# Side-chain choices in a minibinder against a CopG domain-containing protein

A leucine at the end of a target helix sat at the heart of this site, ringed by a binder tryptophan, valine and leucines. The target was a bacterial ribbon-helix-helix protein, CopG domain-containing, and the binder was a 76-residue minibinder. All structures and outcomes here came from model predictions, and none was measured.

Target sequence: MTMQKKVMTSIKLQKKLHQRLQQRIIEDGYGMRGKSKWIIESIESLLTLSDYPTLVDIAEDMDQLSDMVSIRVPETLMVRIEQAIVHVRKQYPKLEGVKSNLIRASIMQRLLRQSASVTEA

Starting binder: SDDEEFAENDAVVLEVLANSPPEFLQSWKRFLSKHGIAFSAFVSEAARLIKLWRVDSVDGLKLLLDFVIQRMVKRQ

That leucine, target Leu112, formed a hydrophobic patch with Leu55, Ile58 and Met108. Binder Trp53, on helix 3, lay across the patch, the following loop ran past target Arg113 and Gln114, and helix 4 reached an acidic stretch around target Asp61. Each step mutated the incumbent, the best design so far, and was compared with it.

## The end of helix 3 and the loop

Step 1 made Trp53Phe and Gln70Glu, and with them the modelled complex seemed just as tightly bound. The smaller ring still rested on target Leu55, Ile58, Gln109 and Leu112, but lost Ala105, Met108 and the backbone hydrogen bond to Gln109. On helix 4, Glu70 kept the hydrogen bond to target Gln14 and added a salt bridge to Lys16. Neither mutation was kept.

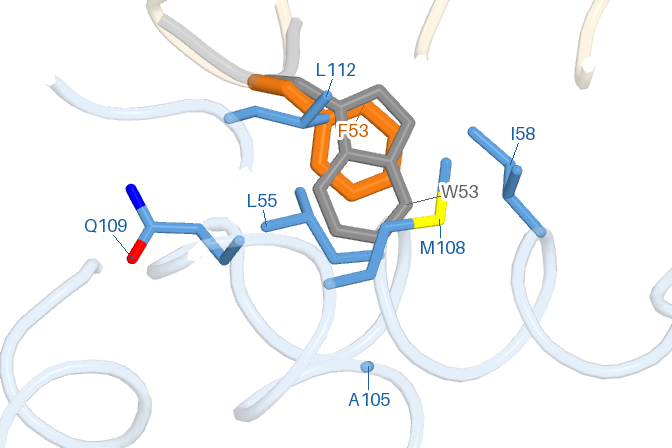
Trp53Phe, with the old side chain in gray, the new one in orange, and target Leu55, Ile58, Ala105, Met108, Gln109 and Leu112 in blue. Only one of the repeated predictions is pictured each time, with dashes for its possible hydrogen bonds; the text goes by what most predictions agree on, which may be fewer bonds.

In step 2, Val55Met and Asp56Glu were predicted to leave the binder about as potent at binding as the incumbent. Met55 took over the valine's contact with target Leu112. Glu56 preserved the hydrogen bonds to the target backbone but not the salt bridge to Arg113, and binder Arg54 lost its backbone hydrogen bond to that arginine. These losses carried no evident cost, and the incumbent stayed.

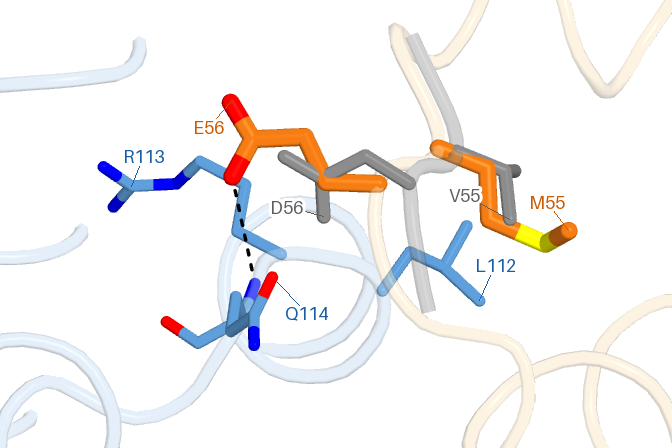
Val55Met and Asp56Glu beside target Leu112, Arg113 and Gln114.

When the binder took on Asp56His in step 3, the result was a predicted loss of binding. Histidine retained the backbone pairing with target Leu112, but gave up the salt bridge to Arg113 and the hydrogen bond to the Gln114 backbone. Binder Arg54 again lost its bond to target Arg113. Since step 2 had tolerated losing the salt bridge, the missing negative charge or Gln114 bond may have mattered more. Asp56 was retained.

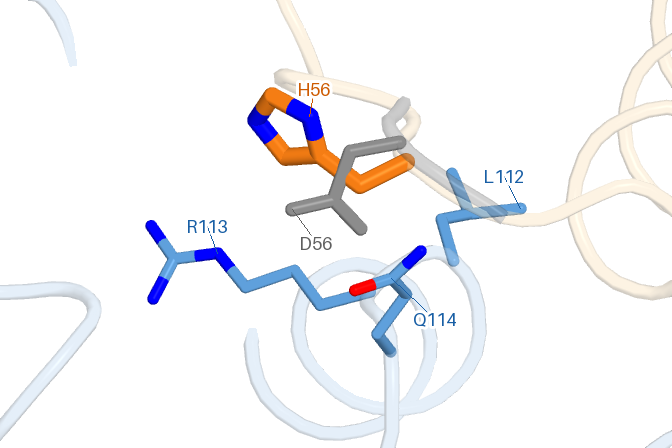
Asp56His beside target Leu112, Arg113 and Gln114.

## Helix 4, helix 2 and the loop

Step 4 set the Phe24Lys and Leu61Val variant against the incumbent, and its computed binding was superior. Neither position, on helices 2 and 4 respectively, touched the target steadily before or after, and binder Asp56 lost its backbone pairing with target Leu112. The contacts did not explain the gain. Both mutations were carried forward.

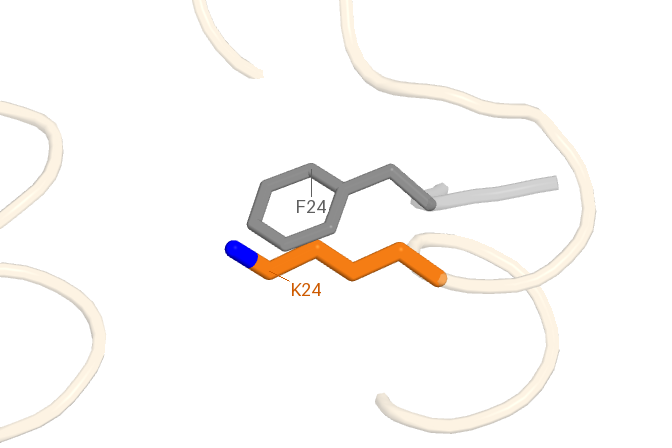
Phe24Lys, with no target residue near enough to draw.

Phe67Met and Gln70Arg, applied in step 5, yielded a much looser binder in the prediction. Phe67 on helix 4 had spanned target Ile58, Asp61, Met62 and Met108, whereas methionine reached only Met62 and Met108. Arg70 lost the hydrogen bond to target Gln14 and merely grazed Asp63. A flexible chain probably covered this surface less well than a broad ring, although either mutation could have been responsible. Both were dropped.

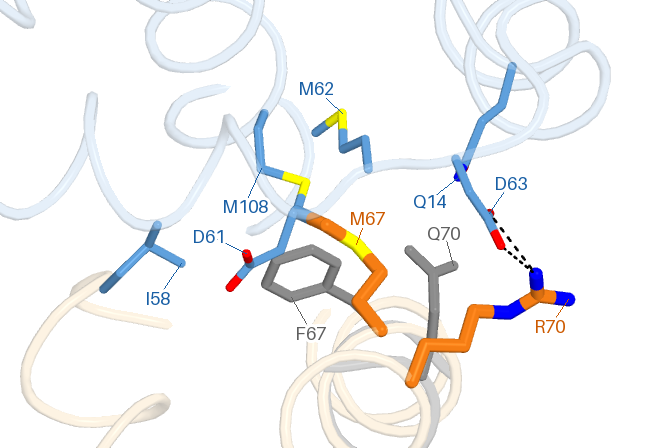
Phe67Met and Gln70Arg with target Gln14, Ile58, Asp61, Met62, Asp63 and Met108.

With Val55Asp and Asp56Trp in step 6, the modelled complex seemed far more loosely bound. Val55 had leaned on target Leu112 and Asp56 had paired with Arg113, but the variant could not be placed reliably, so its contacts were unknown. Putting a charge against a leucine while replacing the arginine's partner with a bulky ring plausibly mismatched both positions. The incumbent stood.

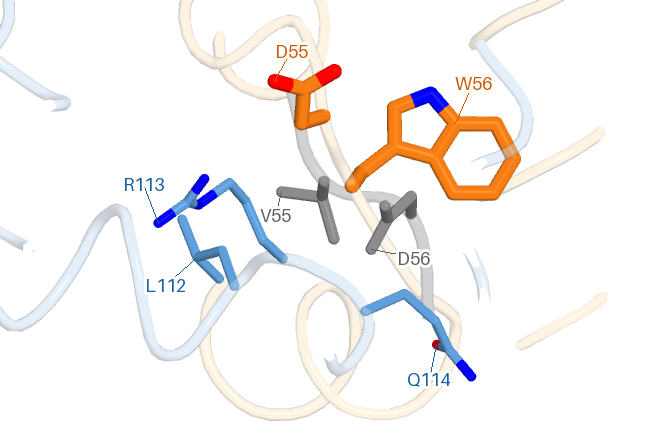
Val55Asp and Asp56Trp with target Leu112, Arg113 and Gln114.

In step 7, Phe31Thr and Arg71Ser were predicted to render the binder more potent at binding the target. Arg71 on helix 4 had touched target Ile58 and formed a salt bridge with Asp61. Serine hydrogen-bonded to Asp61 instead, and binder Arg75 now also nestled against that aspartate, perhaps because the shorter neighbor left room. Position 31 on helix 2 made no lasting target contact in either form, but its share of the gain could not be separated. Both mutations entered the incumbent.

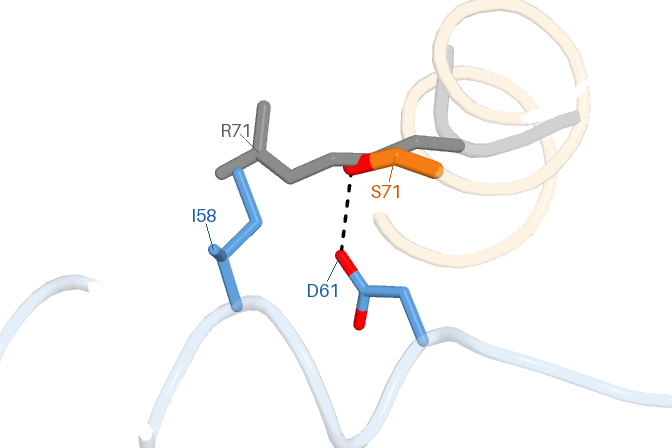
Arg71Ser beside target Ile58 and Asp61.

## Around target Leu112, and binder helix 1

When the binder took on Trp53Leu and Asp56Glu in step 8, the result was a large loss of predicted binding. Of the tryptophan's broad footprint, leucine retained packing only against target Leu55, alongside a backbone hydrogen bond to Gln109. Glu56 lost the salt bridge and hydrogen bond, only brushing target Leu112, Arg113 and Gln114. Glutamate had been tolerated in step 2, which cast suspicion on the leucine or the combination. Neither was kept.

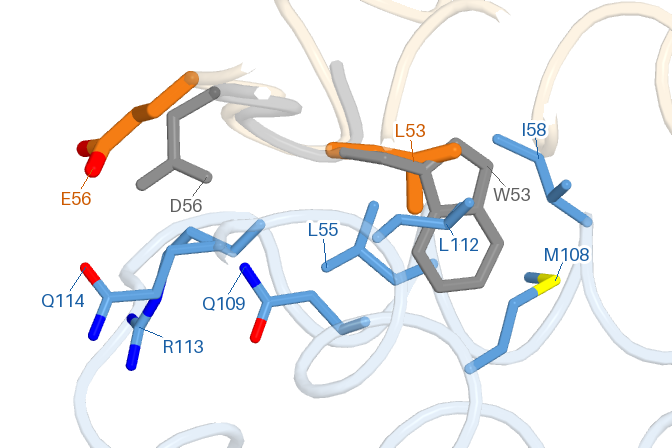
Trp53Leu and Asp56Glu with target Leu55, Ile58, Met108, Gln109, Leu112, Arg113 and Gln114.

Step 9 compared the Asp10Glu variant with the incumbent and found its computed binding superior. This helix 1 mutation lengthened the side chain by a methylene and kept its charge. Neither residue had a persistent target contact, so the interface offered no explanation. Glu10 was carried forward.

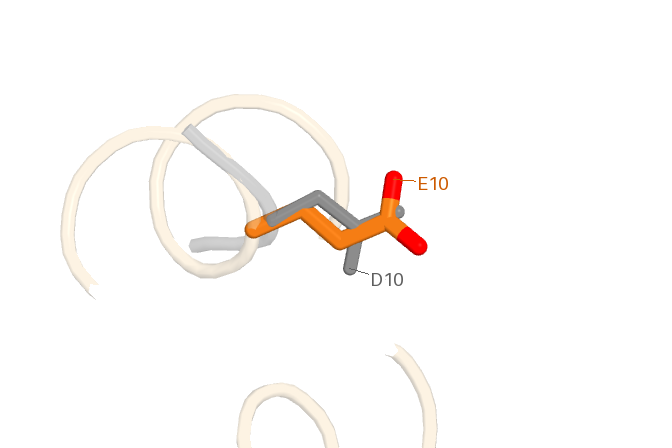
Asp10Glu, with no target residue close enough to appear.

Val55Tyr and Gly60Val, applied in step 10, yielded a far looser binder in the model. Val60 on helix 4 pressed against target Leu112, which glycine had hardly reached, but Tyr55 scarcely met that leucine and binder Leu63 lost it. Binder Trp53 also lost its backbone hydrogen bond to target Gln109. The added bulk may have crowded an already snug fit, and the pair was discarded.

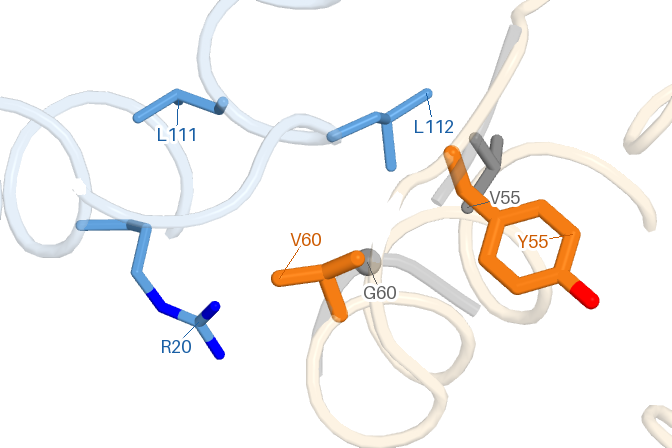
Val55Tyr and Gly60Val with target Arg20, Leu111 and Leu112.

## The polar end of helix 4 and the hydrophobic patch

With Trp28Tyr and Gln70Glu in step 11, the predicted complex seemed about as tightly bound as before. Position 28 on helix 2 had no steady hold on the target with either ring. Glu70 lost contact with target Asp63 but still hydrogen-bonded to Gln14, suggesting that an acid could stand in for the similarly shaped amide. The incumbent was unchanged.

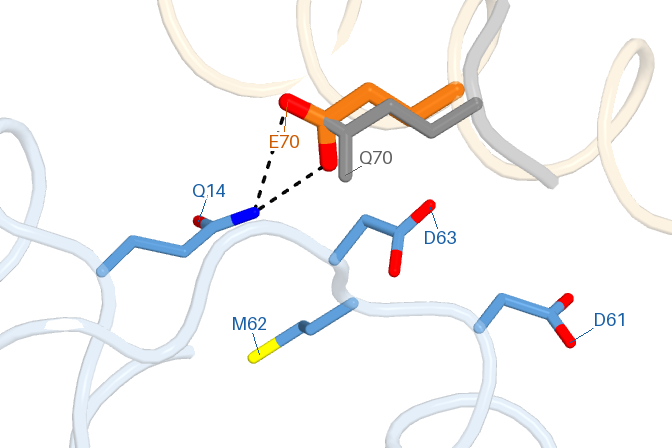
Gln70Glu with target Gln14, Asp61, Met62 and Asp63.

In step 12, Trp53Phe and Arg54His were predicted to make the binder less potent at binding. Phe53 covered the tryptophan's patch except for target Ala105. His54, in the loop, still touched target Leu49 but lost the salt bridge to Asp51 and the backbone hydrogen bond to Arg113. As phenylalanine had been tolerated in step 1, the shorter, largely neutral histidine was the likelier cause. Both were dropped.

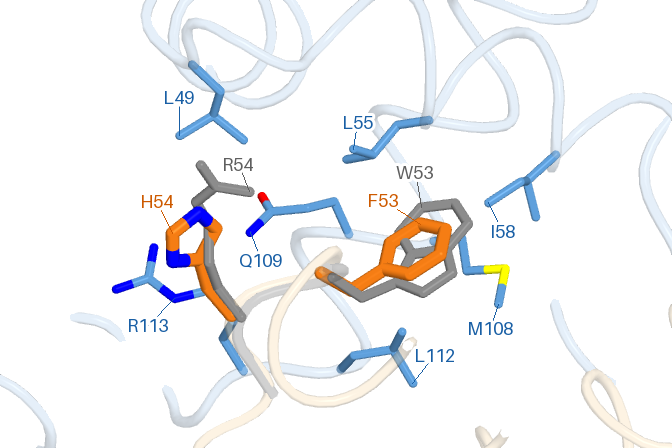
Trp53Phe and Arg54His with target Leu49, Leu55, Ile58, Met108, Gln109, Leu112 and Arg113.

Giving the binder Gln70Glu and Lys74Ala in step 13 resulted in a computed loss of binding. Glu70 behaved as in step 11. Lys74, near the end of helix 4, had lain against target Asp61 and donated a hydrogen bond to the Glu60 backbone, while alanine only skimmed Asp63. Removing a long, positive side chain from this acidic stretch probably caused the loss. The incumbent stayed.

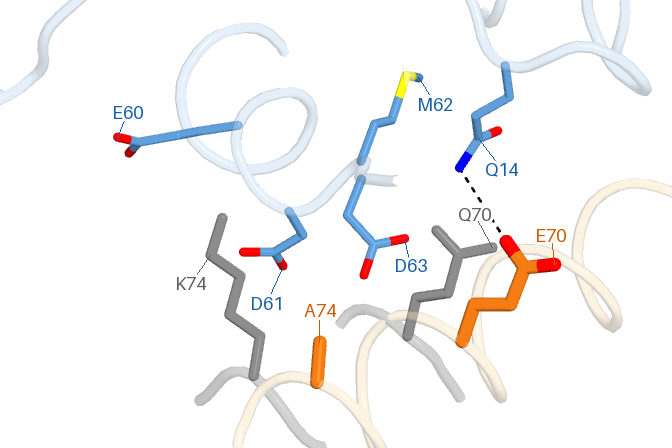
Gln70Glu and Lys74Ala with target Gln14, Glu60, Asp61, Met62 and Asp63.

Step 14 set the Trp53Leu and Arg75Tyr variant against the incumbent, and its predicted binding was inferior. Leu53 reached target Leu55, Met108 and Leu112, but no longer Ile58 or Ala105. At the tip of helix 4, Tyr75 replaced salt bridges to target Asp57 and Asp61 with hydrogen bonds to Glu60 and Asp61. Thinner packing and lost charge pairing were both plausible costs, and neither mutation was kept.

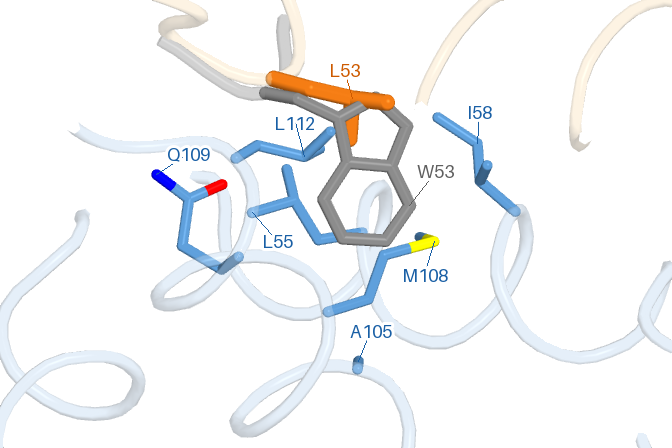
Trp53Leu with target Leu55, Ile58, Ala105, Met108, Gln109 and Leu112.

## The loop and its flanking helices

Ser57Gly and Gln70Tyr, applied in step 15, yielded a binder modelled as much looser. Gly57 all but lost the serine's contact with target Gln114. Neighboring Asp56 exchanged its salt bridge to target Arg113 and its side-chain bond to Gln114 for backbone pairing with Leu112 and Gln114. Tyr70 hydrogen-bonded to target Asp63 instead of Gln14. Glycine may have slackened the loop, though the tyrosine could also have contributed. Both were set aside.

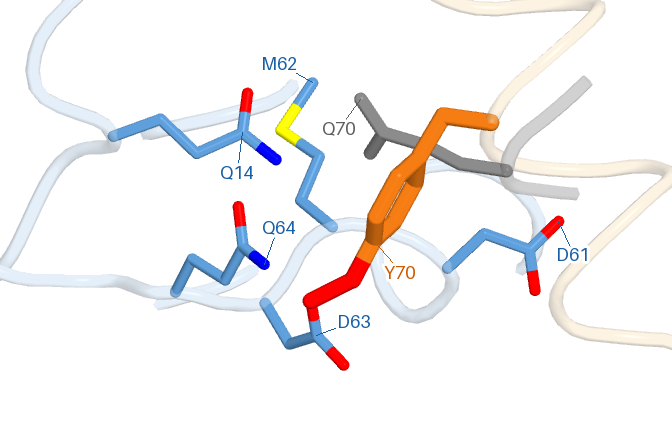
Gln70Tyr with target Gln14, Asp61, Met62, Asp63 and Gln64.

With Val55Glu and Arg75Met in step 16, the computed complex seemed much more loosely bound. No trustworthy placement emerged, leaving only the old contacts as a guide. The mutations put an acid where valine had met target Leu112 and removed the charge that had paired with target Asp57 and Asp61. The resemblance to step 6 suggested that an acid suited position 55 poorly, although neither step isolated it. The incumbent stood.

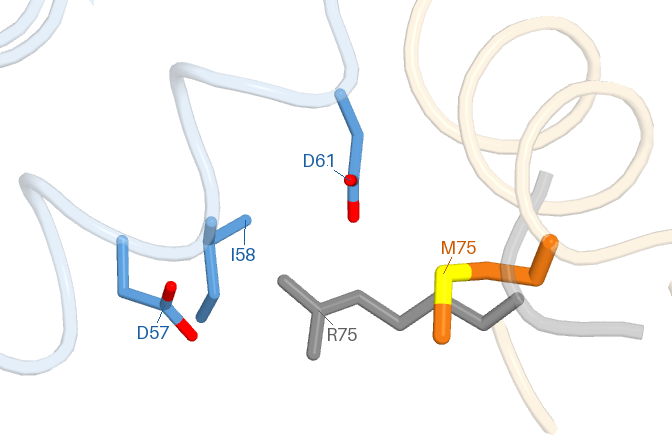
Arg75Met with target Asp57, Ile58 and Asp61.

In step 17, Trp53Ile and Arg54Leu were predicted to render the binder far less potent at binding. Ile53 lost target Ile58, Ala105 and Met108. Leu54 rested on target Leu49 and Arg113 but could not form the salt bridge to Asp51, and binder Asp56 lost its own to Arg113. Weakening the hydrophobic patch and its charged border together may have explained the size of the drop. Neither mutation was kept.

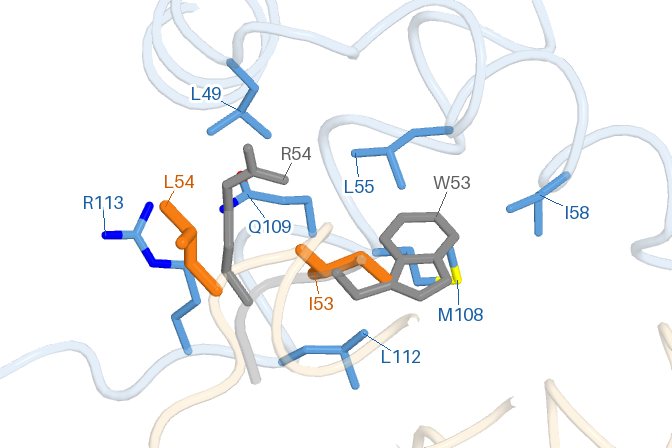
Trp53Ile and Arg54Leu with target Leu49, Leu55, Ile58, Met108, Gln109, Leu112 and Arg113.

When the binder took on Trp53Phe alone in step 18, the result was essentially no change in predicted binding. Phenylalanine gave up target Ala105 but held Leu55, Ile58, Met108, Gln109 and Leu112, while binder Arg54 gained packing against target Arg113. The smaller aromatic ring apparently sufficed, which pointed to Arg54His as the liability in step 12. The incumbent kept its tryptophan.

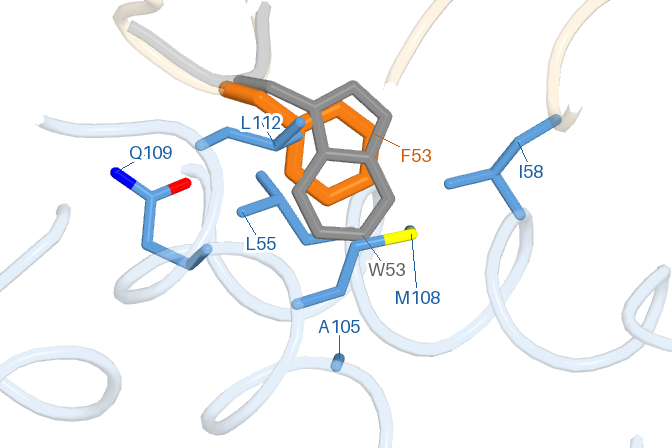
Trp53Phe with target Leu55, Ile58, Ala105, Met108, Gln109 and Leu112.

## The interface as a whole

The best design was the incumbent from step 9, carrying Asp10Glu, Phe24Lys, Phe31Thr, Leu61Val and Arg71Ser. Its predicted binding was far better than that of the start, and its interface was modelled with confidence.

Final binder: SDDEEFAENEAVVLEVLANSPPEKLQSWKRTLSKHGIAFSAFVSEAARLIKLWRVDSVDGVKLLLDFVIQSMVKRQ

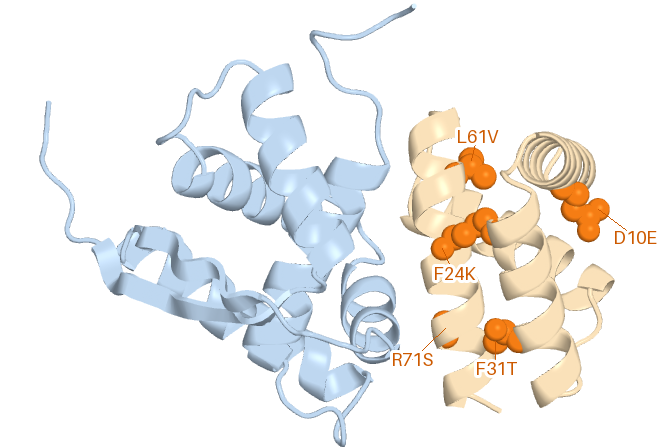
The final complex, with the target in pale blue, the binder in pale orange, and side chains that differ from the start as orange spheres.

The predictions favored an aromatic residue at binder position 53, lying across target Leu55, Ile58, Met108 and Leu112. Tryptophan and phenylalanine both served, whereas leucine and isoleucine, always tried with another mutation, lost target Ile58 and appeared only in variants predicted to bind more weakly. Binder Val55, Leu63, Leu64 and Phe67 completed the hydrophobic surface.

Around it, the predictions favored complementary charges: binder Arg54 against target Asp51, binder Asp56 against target Arg113, and binder Lys74 and Arg75 along target Asp57, Glu60 and Asp61. Glutamine or glutamate at binder position 70 maintained the hydrogen bond to target Gln14, and serine sufficed at 71. Positions without steady target contacts also deserved attention, since every improving step changed at least one.

Mostly on the evidence of paired mutations, the predictions disfavored an acid at binder position 55, added bulk at 55 and 60 together, rings at 56, and removal of the positive charge at 54, 74 or 75. The pairs Phe67Met with Gln70Arg and Ser57Gly with Gln70Tyr were likewise ones to avoid.